**Engineer:** The target is a plasmid stabilization protein from Candidatus Kaiserbacteria, or possibly one domain of it, and the binder is a 112-residue nanobody.

Target sequence: MDRNQKFLKRLSNKEFDAVEHILRKILVRDTSSLDIKKLSSYKDVYRVRIGSIRIIFLDTGNHTEVLEISRRSEKTYKDF

Starting design: EVQLVESGGGLVQAGGSLRLSCVASGILVEESFLAWYRQPPGNERDWVATIFDEHLRYADSVKGRFTVSRDNAKNTLYLQMNSLEPEDTATYYCWDILNQIWGQGTLVTVSS

Folding the sequences together gives this model.
């Protein structure tokens, strides 16, 4: 089980439902209703937020891929 | 390396039942974030159901009629479809959400 799968397993039912809904939208590029920001330091990399959870994903126009699912943390903001 | 193969589709009369199978390789279905989608003729793919760990979600149009289950020993995901309607006619796909792997699909035709 990879890191994203382990993170998802720890979610409450309500959190999982929200994340699952957003993941489906991202991966079929139905994103107009989502709080998405482009990460300027990377090509084609975006962030969407769902409460305390963030999803980092790649969208090249032809390919969409989840890179990371995590909780927002003060510790992760600069060291990467 | 990751492959998903659907089977079990066919022609069935309205009110009937079918069970679809999705045999996986390269992943373990018991740990995987999997979904069923369907594509009606001439239309976009529509979400049907999602399973991950103990989480199960269904589209409103199939709630109470469709059931997702797993057989971990056979590494297989199932979709039991009951009370089928002509509107359920579609090619059904299983999908590994995080790895972005689709199966080839299996056609279900529901006649009136």
């Amino acid at each position: 089980m990879d890191r994203n799968q382990k993170f998802l397993k720890r979610l409450s039912n309500k959190e999982f439902d929200a994340v699952e809904h957003i993941l489906r939208k991202i991966l079929v590029r139905d994103t107009s209703s989502l709080d998405i920001k482009k990460l300027s330091s990377y090509k084609d990399v975006y962030r969407v937020r769902i409460g305390s959870i963030r999803i980092i994903f790649l969208d090249t126009g032809n390919h969409t891929e989840v890179l990371e699912i995590s909780r927002r943390s003060e510790k992760t903001y600069k060291d990467f | 390396e990751v492959q998903l193969v659907e089977s079990g589709g066919g022609l069935v009369q309205a009110g009937g039942s079918l069970r679809l199978s999705c045999v996986a390789s390269g992943i373990l279905v018991e740990e995987s974030f999997l979904a069923w989608y369907r594509q009606p003729p001439g239309n976009e793919r529509d979400w049907v159901a999602t399973i991950f760990d103990e989480h199960l979600r269904y589209a409103d149009s199939v709630k109470g009629r469709f059931t997702v289950s797993r057989d971990n020993a056979k590494n297989t995901l199932y979709l039991q479809m009951n009370s089928l309607e002509p509107e359920d006619t579609a090619t059904y796909y299983c999908w590994d959400i995080l790895n972005q792997i689709w199966g080839q699909g299996t056609l279900v035709t529901v006649s009136s």

Where do they meet?

**Analyst:** On a mostly helical face of the target. Hydrophobic Leu8, Phe16, Leu23 and Leu27 lie among charged Lys9, Asp17, Glu20 and Arg24, and a strand contributes Thr64 and Val66. Numbering runs sequentially along each chain, with no antibody scheme. Every structure and outcome here is computed rather than measured.

**Engineer:** The first trial is F52L, in CDR2. Is it a stronger or weaker binder than the start?

**Analyst:** Neither, it is predicted to be about on par. The binder's Phe52 rests against the target's Gln5, Leu8, Lys9 and Phe16. Leucine keeps all but Gln5, so a smaller hydrophobic group seems adequate. Elsewhere, the binder's His55 gains hydrogen bonds to the target backbone while its Glu31 loses one. The start remains the working design.

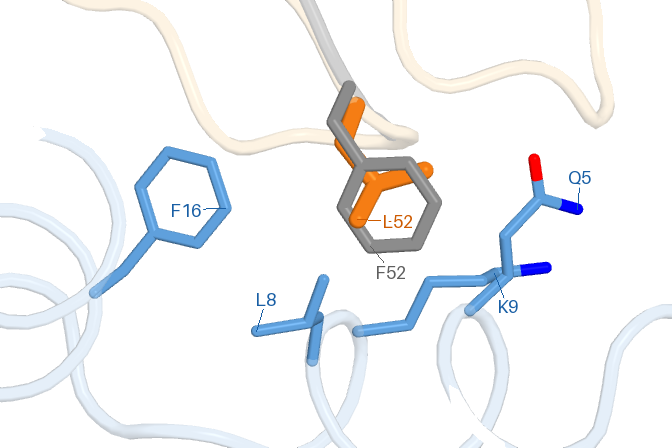
F52L beside target Gln5, Leu8, Lys9 and Phe16, with the old side chain gray, the new one orange and target residues blue. Each close-up shows one of several predicted models, with close polar atoms joined by dashes; some don't hold up in repeat predictions, and the text doesn't count them.

**Engineer:** How does H55K, also in CDR2, affect recognition of the target?

**Analyst:** Predicted recognition looks essentially the same. Histidine hydrogen-bonds to the target's Asn13 and touches Phe16, while lysine keeps only Phe16. The bond may be dispensable, or new CDR3 contacts may compensate. The swap is not kept.

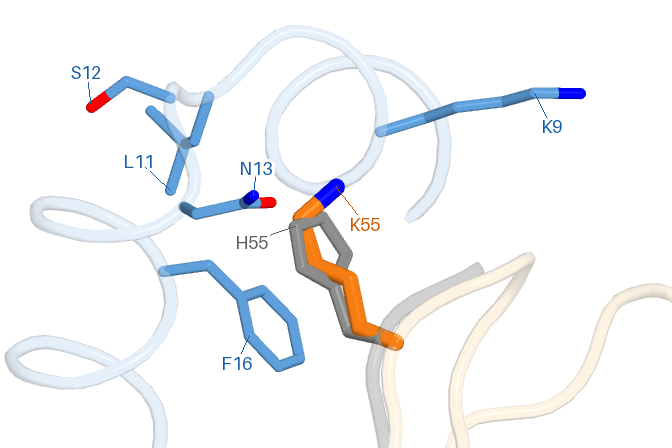
H55K with target Lys9, Asn13 and Phe16.

**Engineer:** What is your best estimate for H55G: does it strengthen, weaken or preserve binding?

**Analyst:** It weakens it greatly, by this estimate. No reliable bound arrangement emerges, so there are no new contacts to read. Since lysine is tolerated, I infer that removing the side chain uncovers the target's Phe16 or makes the loop too flexible.

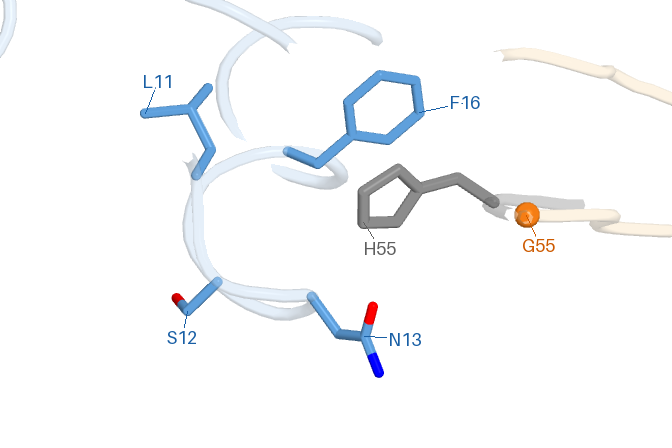
H55G with target Leu11, Ser12, Asn13 and Phe16.

**Engineer:** Is S32D, in CDR1, an upgrade?

**Analyst:** No, a predicted downgrade. Serine only grazes the target's Gln5. Aspartate hydrogen-bonds to it, but the backbone of the binder's Glu31 loses its own bond to that glutamine. Trading one bond for another may not repay the cost of drawing a charge out of water.

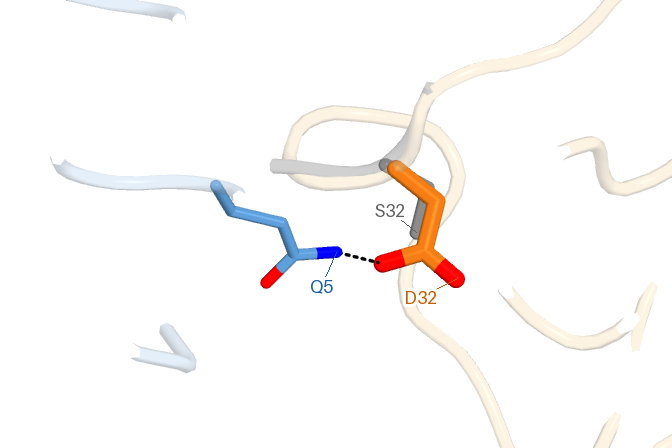
S32D beside target Gln5.

**Engineer:** Should S32A be considered a downgrade from the working design?

**Analyst:** No, essentially a lateral move in the predictions. Alanine brushes the target's Gln5 just as serine does, suggesting that the hydroxyl adds little and a small residue suffices. Serine stays.

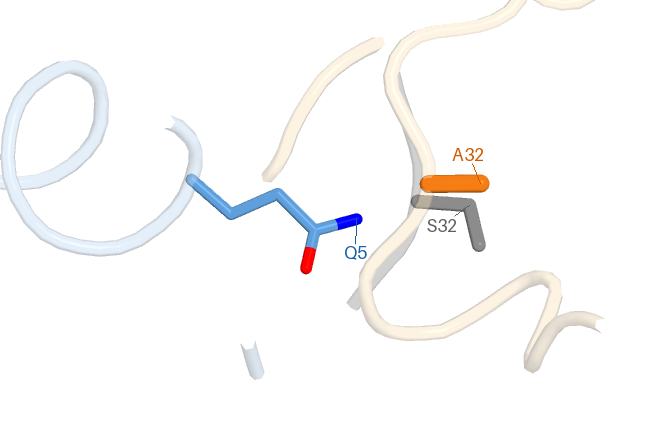
S32A beside target Gln5.

**Engineer:** Gain, loss or no change from T50W, in CDR2?

**Analyst:** A large predicted loss. Threonine sits against the target's Glu20 and hydrogen-bonds to it. With tryptophan, the binder cannot be placed with confidence. Probably the big ring does not fit where the small hydroxyl meets the acid.

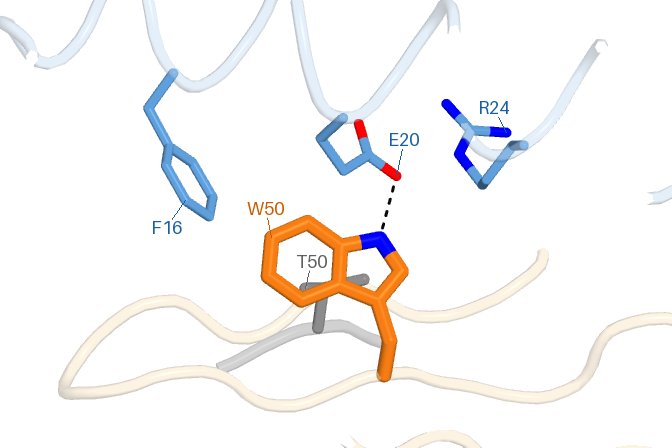
T50W with target Phe16, Glu20 and Arg24.

**Engineer:** Does R57Y, in CDR2, make a stronger or weaker binder?

**Analyst:** Neither, the prediction is about level. Arginine forms salt bridges with the target's Asp17 and Glu20, but lies near the like charge of its Arg24. Tyrosine touches both acids and Phe16, and hydrogen-bonds to Asp17. Added packing and relief from repulsion may offset the lost bridges. Arginine stays.

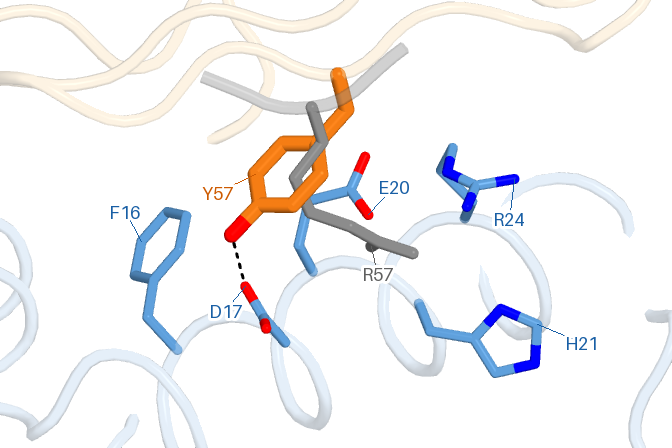
R57Y with target Phe16, Asp17, Glu20 and Arg24.

**Engineer:** Help me understand what W95H, in CDR3, does to recognition.

**Analyst:** Predicted recognition improves. Both rings contact the target's Leu27, but with histidine the binder's framework Tyr37 reaches that leucine too. The smaller ring plausibly lets the surfaces settle closer. W95H enters the working design.

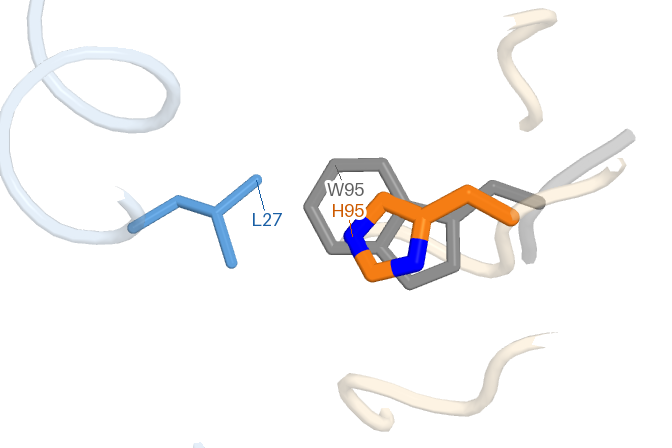
W95H beside target Leu27.

**Engineer:** Would you estimate that L98F, in CDR3, strengthens, weakens or preserves binding?

**Analyst:** Weakens, by this estimate. In the working design, leucine touches the target's Leu8 and Val66, with a backbone-to-backbone hydrogen bond to Val66. Phenylalanine adds Asn4, Gln5 and Ile69 but loses that bond. The binder's Tyr37 and His95 also leave target Leu27, and its Ile97 leaves target Leu23, as though the ring props the interface open.

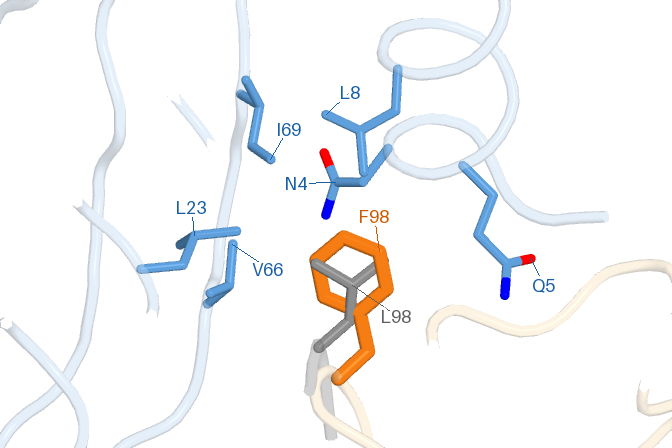
L98F with target Asn4, Gln5, Leu8, Leu23, Val66 and Ile69.

**Engineer:** Back in CDR2, is F52Y an upgrade?

**Analyst:** No, a large predicted downgrade. Tyrosine retains the target's Leu8, Lys9 and Phe16 and hydrogen-bonds to the Gln5 backbone, while the binder's Glu31 loses its bond to target Met1. F52L loses that same bond harmlessly, so the contacts don't explain the size of the drop. Burying a hydroxyl in a hydrophobic patch is one possible cause.

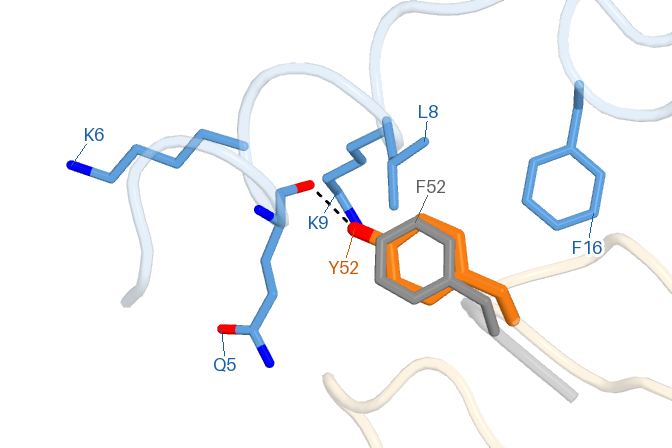
F52Y with target Gln5, Leu8, Lys9 and Phe16.

**Engineer:** Does D53Q, next door, count as a downgrade?

**Analyst:** No, it is computed to be a lateral move. Aspartate has a salt bridge with the target's Lys9 in the working design. Glutamine keeps the contact without the charge pairing, and the binder's Arg57 gains a bond to the backbone of target Asp17. The bridge appears inessential, but the swap is not carried forward.

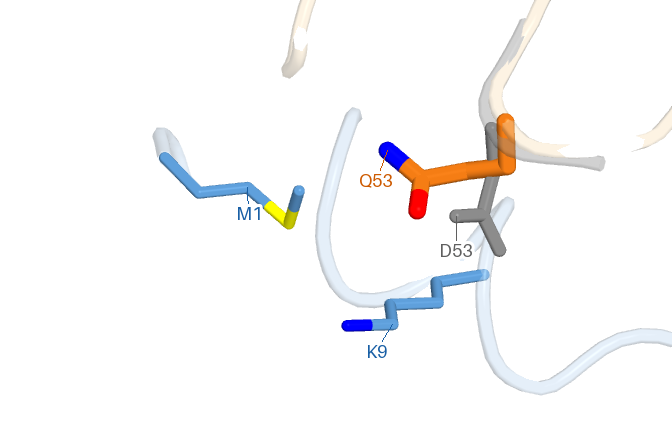
D53Q with target Met1 and Lys9.

**Engineer:** E31W in CDR1: gain, loss or no change?

**Analyst:** No predicted change to speak of. Tryptophan gives up glutamate's hydrogen bond to the target's Met1 backbone, yet still leans on Met1 and bonds to Gln5 through its own backbone. Side-chain identity seems to matter little here, and glutamate stays.

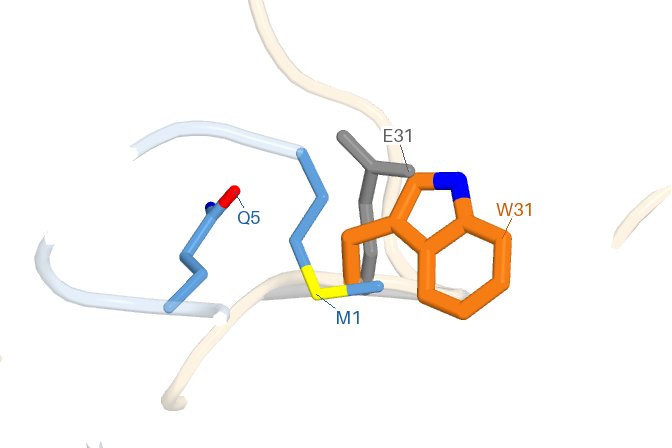
E31W with target Met1 and Gln5.

**Engineer:** Is the CDR3 variant I97W stronger or weaker than the working design?

**Analyst:** Weaker, as modelled. Isoleucine touches the target's Leu23. Tryptophan spreads across Leu23, Arg24 and Leu27, but the binder's His95 loses its hold on Leu27. The larger residue may be displacing a neighbour that already fits well.

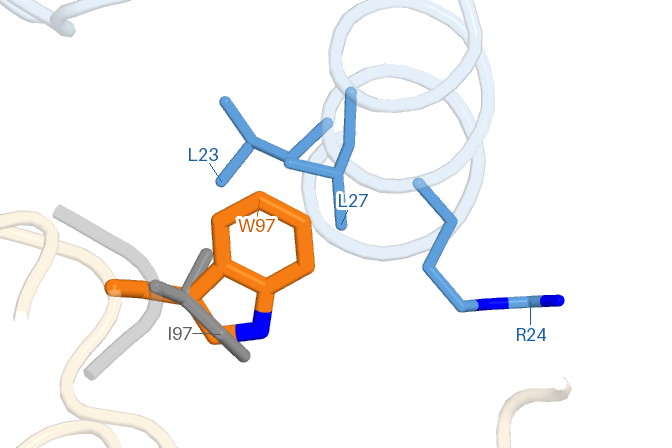
I97W with target Leu23, Arg24 and Leu27.

**Engineer:** What happens to recognition with H55Y, in CDR2?

**Analyst:** It is predicted to stay essentially the same. Tyrosine leaves the target's Asn13 for Asp17 and Glu20, hydrogen-bonding to Asp17, while the binder's Arg57 loses its bridge to Glu20. Histidine, lysine and tyrosine all touch target Phe16, which suggests that this is the contact that counts. Histidine stays.

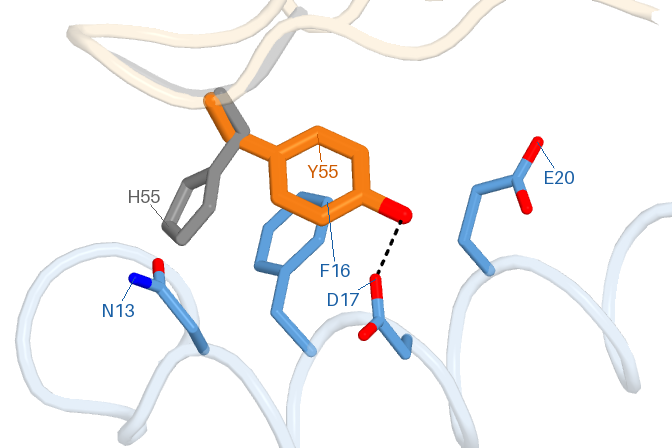
H55Y with target Asn13, Phe16, Asp17 and Glu20.

**Engineer:** Your best estimate for Q100S, in CDR3: is binding strengthened, weakened or preserved?

**Analyst:** Strengthened, by this estimate. Glutamine simply rests against the target's Thr64, whereas serine hydrogen-bonds to its backbone. The binder's Leu98 also reaches target Asn4, although its Arg57 loses the bridge to target Glu20. A short hydroxyl side chain seems well matched to this strand. Q100S joins W95H in the working design.

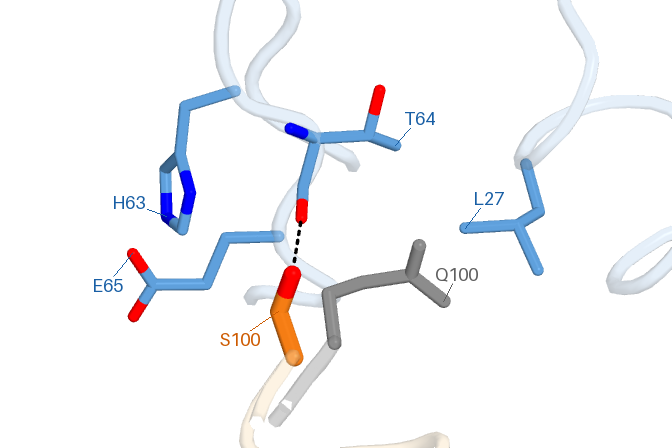
Q100S with target Leu27, His63, Thr64 and Glu65.

**Engineer:** Is S100I an upgrade on that?

**Analyst:** No, a computed downgrade. Isoleucine touches the target's Leu27 and Thr64 but has no hydroxyl for the hydrogen bond, and the binder's Leu98 loses target Asn4. Both glutamine and isoleucine trail serine, so small size and that bond probably matter more than added packing.

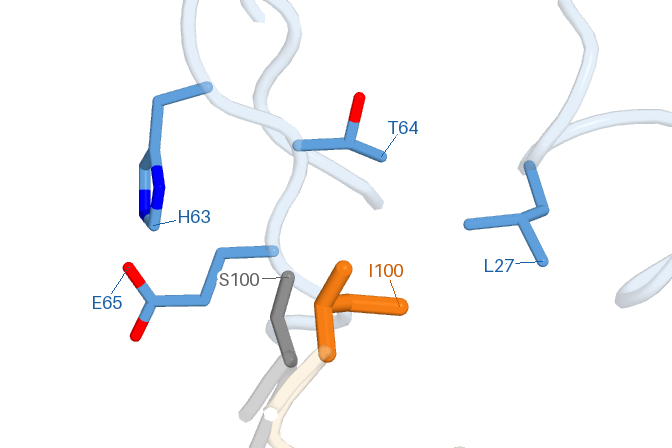
S100I with target Leu27, His63, Thr64 and Glu65.

**Engineer:** Should we regard F33L, in CDR1, as a downgrade?

**Analyst:** No, a predicted upgrade. Phenylalanine contacts the target's Leu8, Phe16, Glu20 and Leu23, while leucine keeps just Leu8 and Phe16. The binder's Arg57 recovers its salt bridge with target Glu20 and gains a bond to the Asp17 backbone. Removing the ring may give Glu20 room to pair while the hydrophobic patch stays covered. F33L is carried forward.

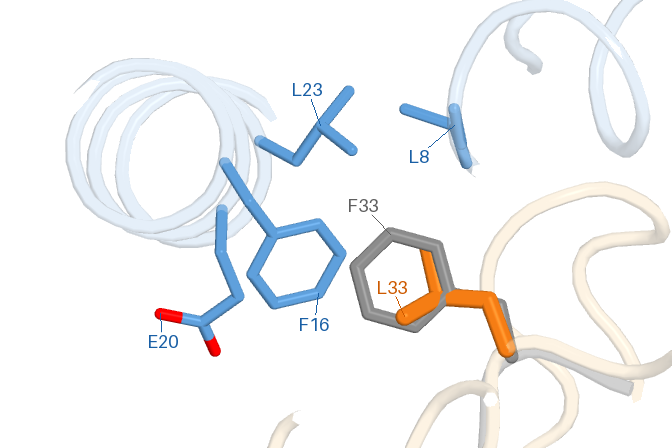
F33L with target Leu8, Phe16, Glu20 and Leu23.

**Engineer:** Gain, loss or no change from L98F on this updated working design?

**Analyst:** A large loss, in the prediction. Leucine here touches the target's Asn4 and Val66. Phenylalanine adds Gln5, Leu8 and Ile69, while the binder's Arg57 loses its bond to the backbone of target Asp17. That hardly accounts for so large a drop, but setbacks in both backgrounds suggest that the ring is too bulky.

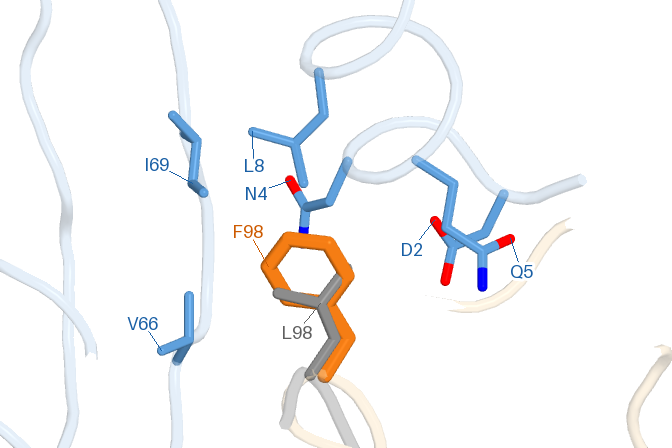
L98F with target Asn4, Gln5, Leu8, Val66 and Ile69.

**Engineer:** Which design comes out best overall?

**Analyst:** F33L/W95H/Q100S, which is predicted to be far better than the start and has a confidently modelled interface.

Final design: EVQLVESGGGLVQAGGSLRLSCVASGILVEESLLAWYRQPPGNERDWVATIFDEHLRYADSVKGRFTVSRDNAKNTLYLQMNSLEPEDTATYYCHDILNSIWGQGTLVTVSS

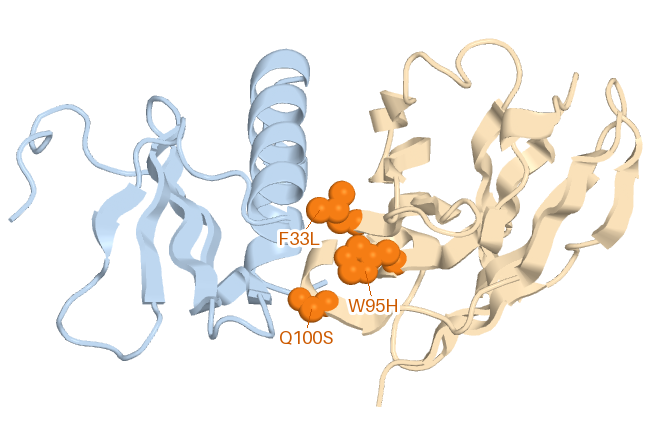
The final complex, with the target pale blue, the binder pale orange and the F33L/W95H/Q100S side chains as orange spheres.

**Engineer:** So what does this target want from a binder?

**Analyst:** The predictions favor compact hydrophobic cover with well-placed polar partners. The binder's Leu33 and Phe52 cover the target's Leu8 and Phe16, and leucine also serves at 52. Binder position 55 appears to need a side chain that reaches Phe16. The binder's Tyr37 and Trp102 meet target Leu27, its Ile97 meets Leu23, and its Leu98 meets Val66. Histidine is preferred to tryptophan at 95, though it has no clear target contact in the final model.

On the polar side, they favor small hydroxyl residues at binder positions 50 and 100, bonding to the target's Glu20 and Thr64 backbone respectively. The binder's Arg57 pairs with target Asp17 and Glu20, with tyrosine comparable in the starting background. Positions 31 and 53 look more permissive.

They disfavor tryptophan at 50 or 97, phenylalanine at 98, tyrosine at 52, glycine at 55, aspartate at 32 and isoleucine at 100. Each retained swap shrinks a side chain while another binder residue gains a contact, so judge a swap by how the whole interface fits as well as by what the new residue touches.